# Designing a minibinder against alkylmercury lyase

The target is an alkylmercury lyase, or possibly one domain of it, from the Bacteroidota/Chlorobiota group. Its site consists of a short stretch of strand and the surrounding loops, which an 81-residue minibinder meets mainly through its second strand and second helix.

Target sequence: MEKIKIEFQYFENCPNHEAMRQNLIEAIKGIENKIELTEVKVENEEVARRVSFRGSPTILINGKDLIDMPAPENPKLACRFYPGGIPSPEEIRERILG

Starting binder: GNNVDDVDIDAILEKVRKSIEENQLKNGRFEEEVPIPEIGMTVLFYGTPSPTIEEILKAAREFLEKVVEEARKRKEAEAQQ

Predicted structure:
Amino acid sequence: MEKIKIEFQYFENCPNHEAMRQNLIEAIKGIENKIELTEVKVENEEVARRVSFRGSPTILINGKDLIDMPAPENPKLACRFYPGGIPSPEEIRERILG
Amino acid sequence: GNNVDDVDIDAILEKVRKSIEENQLKNGRFEEEVPIPEIGMTVLFYGTPSPTIEEILKAAREFLEKVVEEARKRKEAEAQQ
């Protein structure tokens, strides 16, 4: 049995992390038993470097960014803009199952 | 100086616009990392240049306004300690 590893990373001083968390919770409804969910509060530059932070919020699925942003060369404590808005529950679910 | 009210959102959006325009021609993703020293924060713009540049910039303005307003609230809370 293989579980899909999902990591949710956020910095509390940035917008949208609560909305993204709710989208993720909705996306995994009905498949929670296939998911290993970890949440990382990125509070400072040291944590940002350790997780190769792409800004808040970020979802990694098996280590891969939800919209394929590569790990940055110089990770920083940052707020992240999503051009089409934060991913919907449907988009997140498609990326989990695809 | 380092005053929340000094953040030049229009200047930031112009950088984002240029990044989007450069990457549309490359069939690529745009990326712009913008430090905002007035609030001690960095904002990262990354993604495909879709749906349109103007829709992206409108959303980016709204996002930047949120970031700045949250920084203002934190500064006010610190001043009350």

All structures and outcomes here are computed predictions, not measurements, and real binding may differ. Each variant is made from the running best and compared with it, and its substitutions are carried forward only if it ranks higher. Substitutions always refer to the binder.

## The paired strands and their flanking loops

What happens when the starting design takes Glu33Gly and Glu70Arg? Its rank is about unchanged, so neither is kept. Gly33 gives up the contact with target Lys76. Arg70, replacing a glutamate with no stable partner, forms a salt bridge with target Glu18 and hydrogen bonds to the target backbone at Glu12 and Cys14. Gain and loss may cancel, or both may matter little.

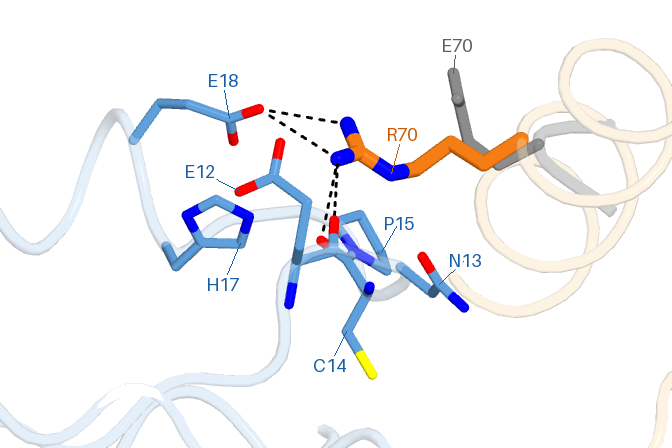
Glu70Arg near target Glu12, Cys14 and Glu18, with the old side chain gray, the new one orange and target residues blue. Dashes in these pictures mark polar contacts in a single prediction; the text counts only contacts that most of the models share.

How does the binder fare with Tyr46Ile and Ile56Lys? It ranks far lower. Tyr46, on the second strand, lies against the target loop from Ile67 to Pro70 and hydrogen bonds to its backbone at Asp68; isoleucine reaches only Met69. On the second helix, Lys56 merely grazes target Phe81 and Pro83, where isoleucine sits snugly. Both substitutions probably cost hydrophobic packing.

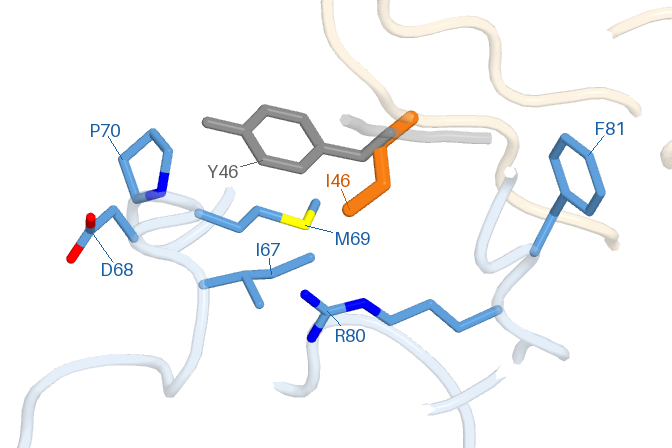
Tyr46Ile beside target Ile67, Asp68, Met69 and Pro70.

What about Glu31Asp and Lys66Arg, which both preserve charge? This variant ranks lower. The shorter Asp31 loses a faint contact with target Met69. Arg66 keeps the hydrogen bond to target Asn16 but no longer rests against target Pro15, suggesting that lysine's flexible chain fits there better.

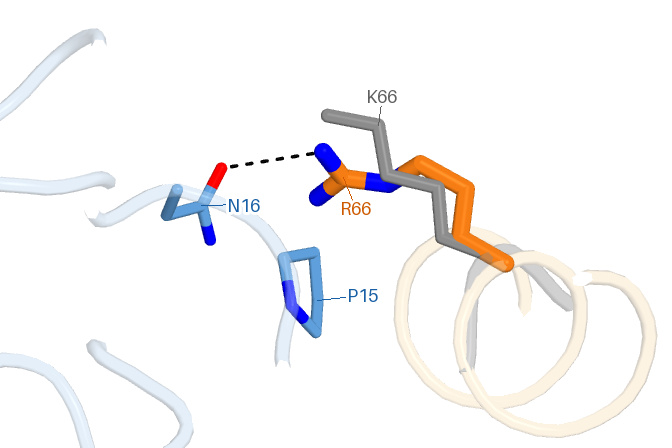
Lys66Arg with target Pro15 and Asn16.

Where do Thr42Lys and Val43Leu leave the design? Far lower in the ranking. Position 42 still pairs its backbone with target Cys79, and Leu43 makes fuller contact with that cysteine than valine does. However, Lys42 brings a positive charge close to target Lys76, so repulsion is a plausible cause.

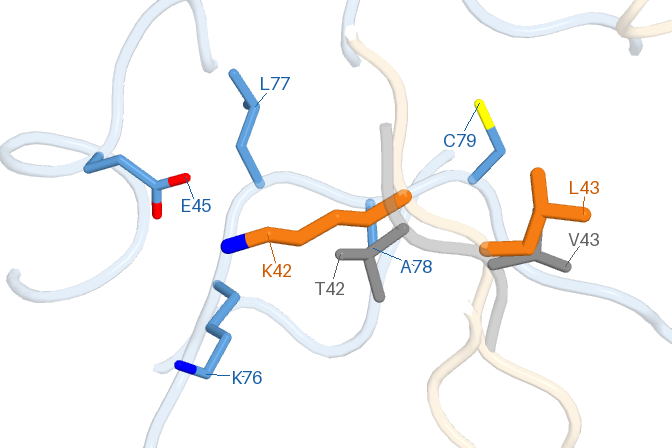
Thr42Lys and Val43Leu alongside target Lys76, Ala78 and Cys79.

What follows from Arg29Glu with Gly47Ser? The result ranks much lower. Arg29, in a binder loop, forms a salt bridge with target Asp68 and a hydrogen bond to the backbone of target Ile67. Glutamate loses both, as expected of an acid facing another acid. Ser47's closer contact with target Pro83 apparently does not compensate.

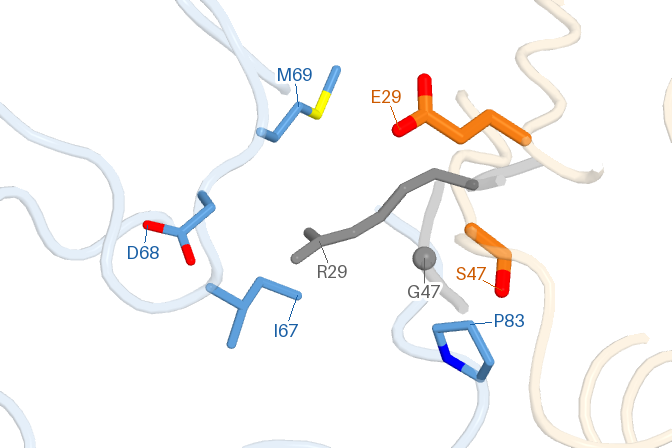
Arg29Glu and Gly47Ser with target Ile67, Asp68 and Pro83.

How do Glu33Tyr and Gln80Ala compare? They rank higher and give a new running best. On the first strand, Tyr33 touches target Lys76 as glutamate does, perhaps offering the lysine's carbon chain a broader surface. Binder position 80 has no lasting target contact either way. Elsewhere, binder Leu44 gains contact with target Arg80, while binder Tyr46 loses target Pro70.

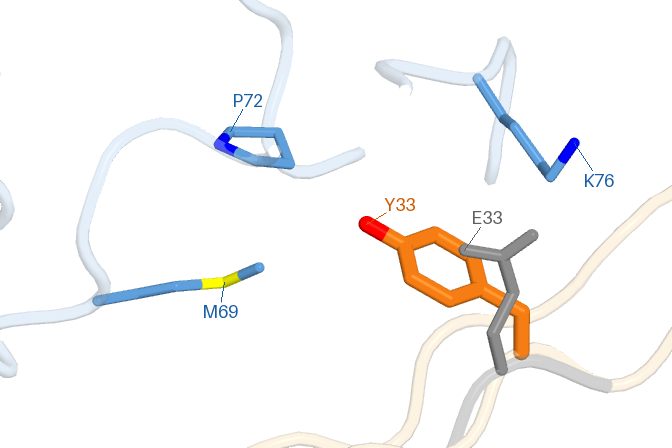
Glu33Tyr near target Met69, Pro72 and Lys76.

With those in place, what do Tyr46Arg and Lys66Ile do? They lower the rank. Arg46 trades the contacts with target Ile67 and Asp68 for packing and a backbone hydrogen bond at target Pro70, and binder Leu44 loses its side-chain contacts with target Met69 and Arg80. Nonpolar Ile66 still touches target Pro15 but cannot hydrogen bond to target Asn16.

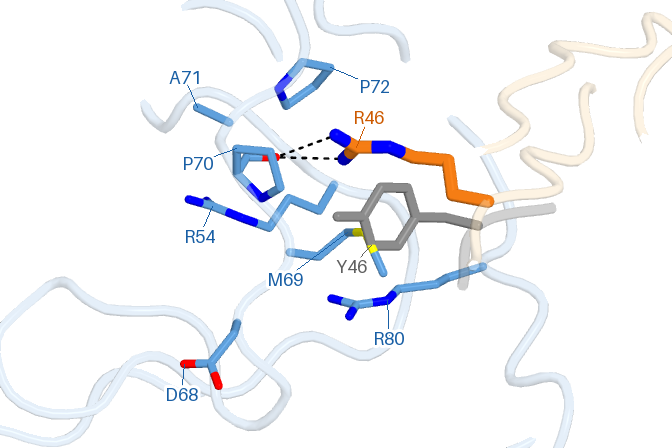
Tyr46Arg among target Asp68, Met69, Pro70 and Arg80.

And if Glu31Met accompanies Tyr46Phe? The design ranks lower. Position 31 only brushes target Met69 before and after. Phe46 meets target Met69 and Pro70 but loses Ile67 and, lacking a hydroxyl, the hydrogen bond to the target's Asp68 backbone. The hydroxyl may help position the ring along this loop.

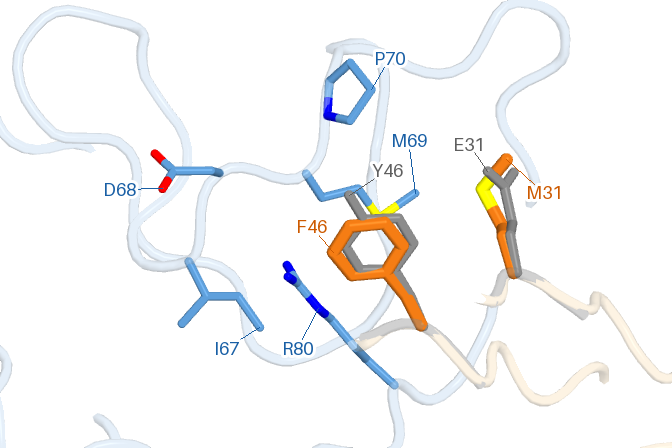
Tyr46Phe and Glu31Met by the target loop from Ile67 to Pro70.

## The helix over target Pro15 and Phe81

What is the effect of Ala60Ile and Phe63His? The variant ranks far lower. Phe63 spans target Pro15, Cys79, Arg80 and Phe81, whereas the smaller, more polar histidine retains only Phe81. That probably leaves a hydrophobic patch poorly covered, although Ile60 might also crowd target Phe81, which alanine already reaches.

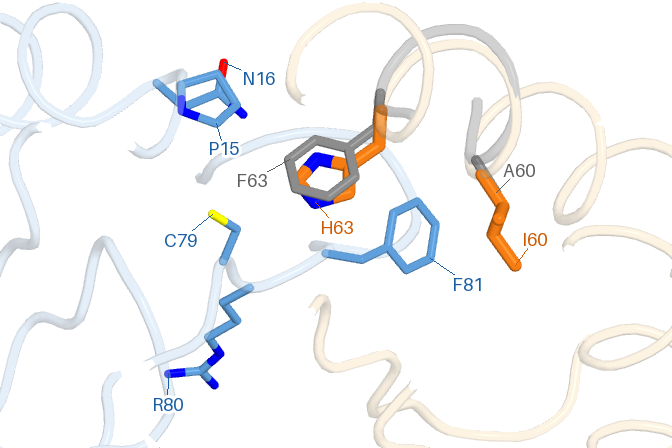
Phe63His and Ala60Ile facing target Pro15, Cys79, Arg80 and Phe81.

What comes of Pro35Asp with Phe63Tyr? The pair ranks higher, and both are carried forward. Tyr63 keeps a ring against target Pro15, Arg80 and Phe81 and adds a hydrogen bond to the Arg80 backbone. It leaves target Cys79, which binder Val43 now contacts. Position 35 has no stable target partner, so the hydroxyl is the likelier explanation, though neither substitution is tested alone.

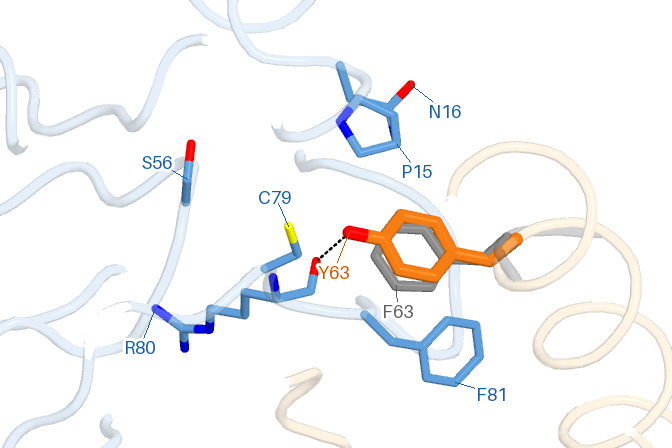
Phe63Tyr with target Pro15, Cys79, Arg80 and Phe81.

How does the new running best respond to Pro51Tyr and Glu70Phe? It ranks about level, and neither is retained. Loop residue Tyr51 newly reaches target Pro83 and Gly84, while Phe70 extends its position's contact from target Pro15 to Asn13 and Cys14. Losses elsewhere, including binder Leu44's contact with target Arg80, may offset these gains at the rim.

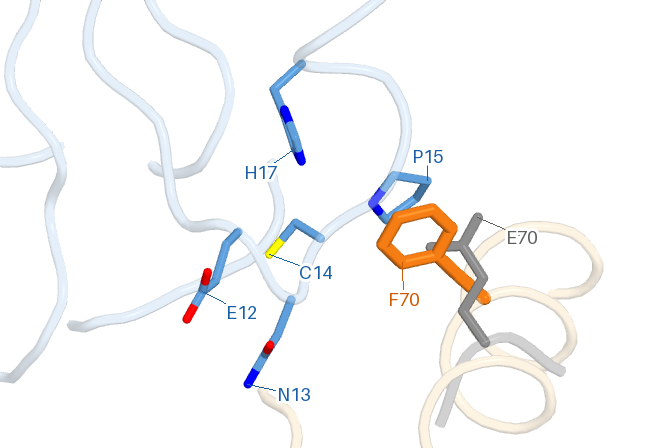
Glu70Phe next to target Asn13, Cys14 and Pro15.

Where does Tyr63Gln combined with Glu70Arg rank? Lower than the running best. Gln63 keeps the hydrogen bond to the target's Arg80 backbone and adds one to Asn16, but loses the ring's packing against Pro15 and Arg80. Arg70 adds salt bridges to target Glu12 and Glu18. Extra polar contacts seem unable to replace the aromatic surface.

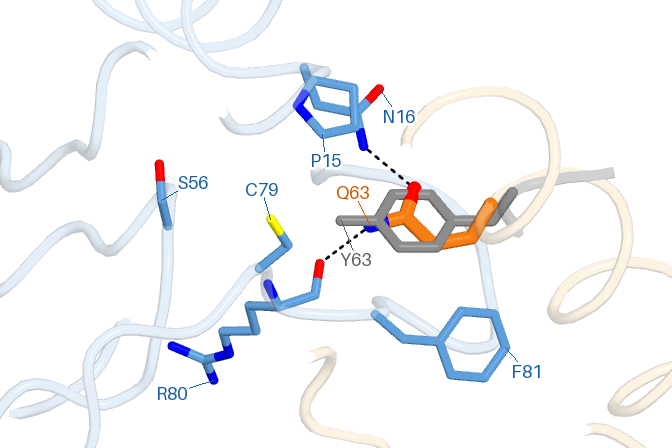
Tyr63Gln amid target Pro15, Asn16, Arg80 and Phe81.

What if the substitutions are Ala59Val and Tyr63Leu? This combination ranks lower. Val59 touches target Phe81 just as alanine does. Leu63 also reaches Phe81, but loses target Pro15 and Arg80, including the hydrogen bond. Hydrophobicity alone appears insufficient without the reach of a large ring.

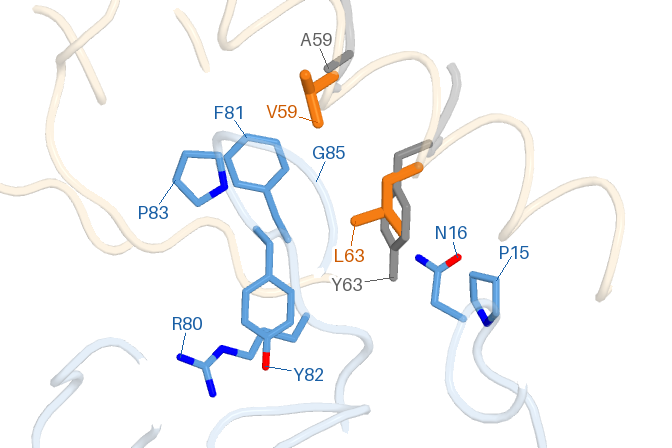
Tyr63Leu and Ala59Val near target Pro15, Arg80 and Phe81.

## The binder's sheet and the adjoining helix

What do Tyr33Lys and Asp35His bring to the first strand? A lower rank. Lys33 hydrogen bonds to the backbone of target Asn74 but abandons target Lys76, possibly because like charges repel. His35, like the aspartate, has no stable target contact. Binder Val43, Leu44 and Tyr46 also lose packing, so the cost may be partly indirect.

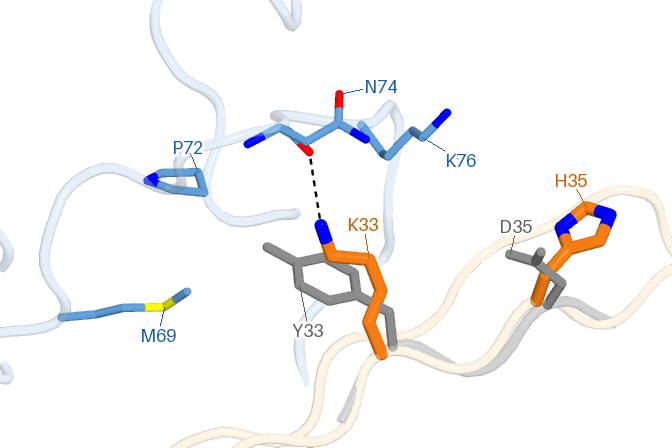
Tyr33Lys and Asp35His with target Pro72, Asn74 and Lys76.

How do Val43Ile and Tyr46Asn turn out? They rank far lower. Ile43 preserves the contact with target Cys79. Asn46 keeps target Met69 and hydrogen bonds to target Arg80, but loses Ile67, while binder Leu44 parts from Met69 and Arg80. A small polar side chain probably covers this patch poorly.

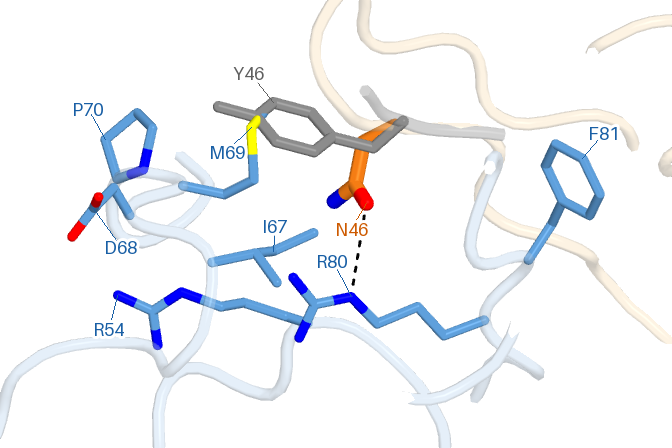
Tyr46Asn beside target Ile67, Met69 and Arg80.

What happens with Leu44Ala and Tyr46Phe together? The design ranks much lower. Ala44 retains the backbone hydrogen bonds to target Cys79 and Phe81 but cannot reach target Met69 or Arg80, and Phe46 loses target Ile67. The earlier Tyr46Phe variant falls less, which points to a role for the leucine side chain, though the two backgrounds differ.

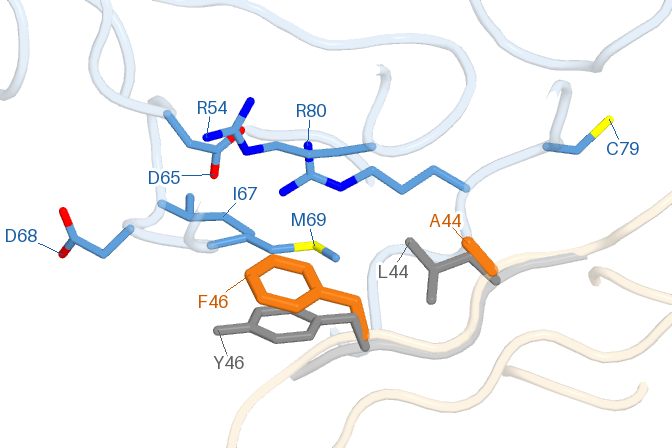
Leu44Ala and Tyr46Phe opposite target Ile67, Met69, Cys79 and Arg80.

How does Asp35Ala fare alongside Val67Arg? The variant ranks far lower. Position 35 still lacks a target partner, and Arg67 touches target Pro15 as valine does, so the direct contacts do not explain the drop. Binder Phe30, Met41 and Val43 lose their respective contacts with target Pro83, Asn13 and Cys79, hinting at a wider shift.

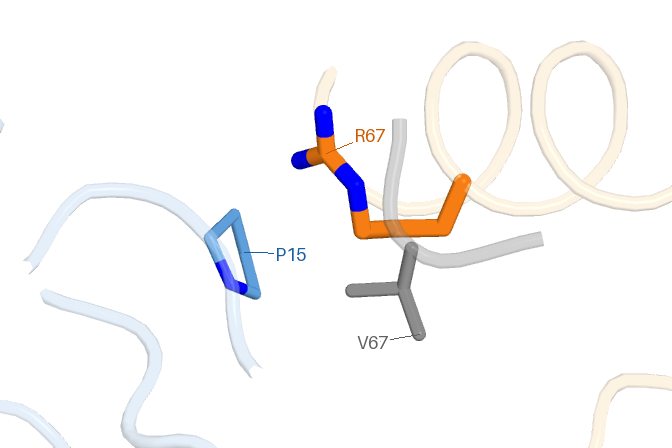
Val67Arg next to target Pro15.

## The whole interface

The best design overall carries Glu33Tyr, Pro35Asp, Phe63Tyr and Gln80Ala. It ranks far higher than the start, and its interface is predicted with confidence.

Final binder: GNNVDDVDIDAILEKVRKSIEENQLKNGRFEEYVDIPEIGMTVLFYGTPSPTIEEILKAAREYLEKVVEEARKRKEAEAAQ

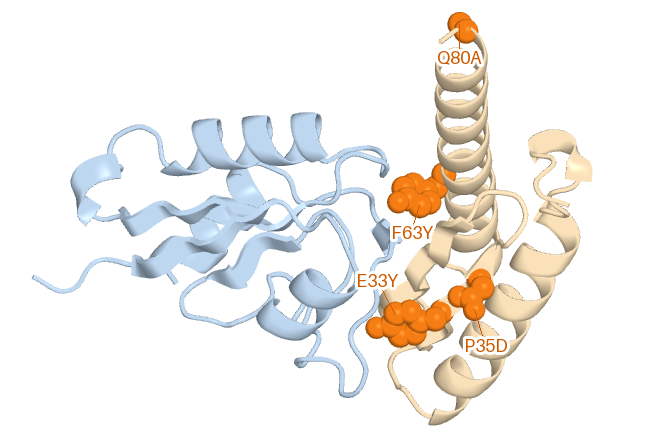
The final complex, with the target pale blue, the binder pale orange and side chains that differ from the start as orange spheres.

The predictions favor a binder strand whose positions 42 and 44 pair with the target backbone at Cys79 and Phe81. On that strand, they prefer leucine at 44 against target Met69 and Arg80, and tyrosine at 46 against target Ile67 and Met69. On the helix, they favor a large aromatic ring at 63, ideally tyrosine, spanning target Pro15 and Phe81 while hydrogen bonding to the Arg80 backbone. Binder Arg29, Tyr33, Ile56, Lys66 and Val67 appear to support this core.

Because substitutions come in pairs, individual preferences remain inferences. With that caution, the predictions disfavor positive charge at binder 33 or 42 near target Lys76, an acid at 29 near target Asp68, and charged replacements for the nonpolar residues at 56 and 67. Extra contacts at the rim bring no clear benefit, so the favored course is to preserve the packing at 44, 46 and 63 and add hydrogen bonds where that packing survives.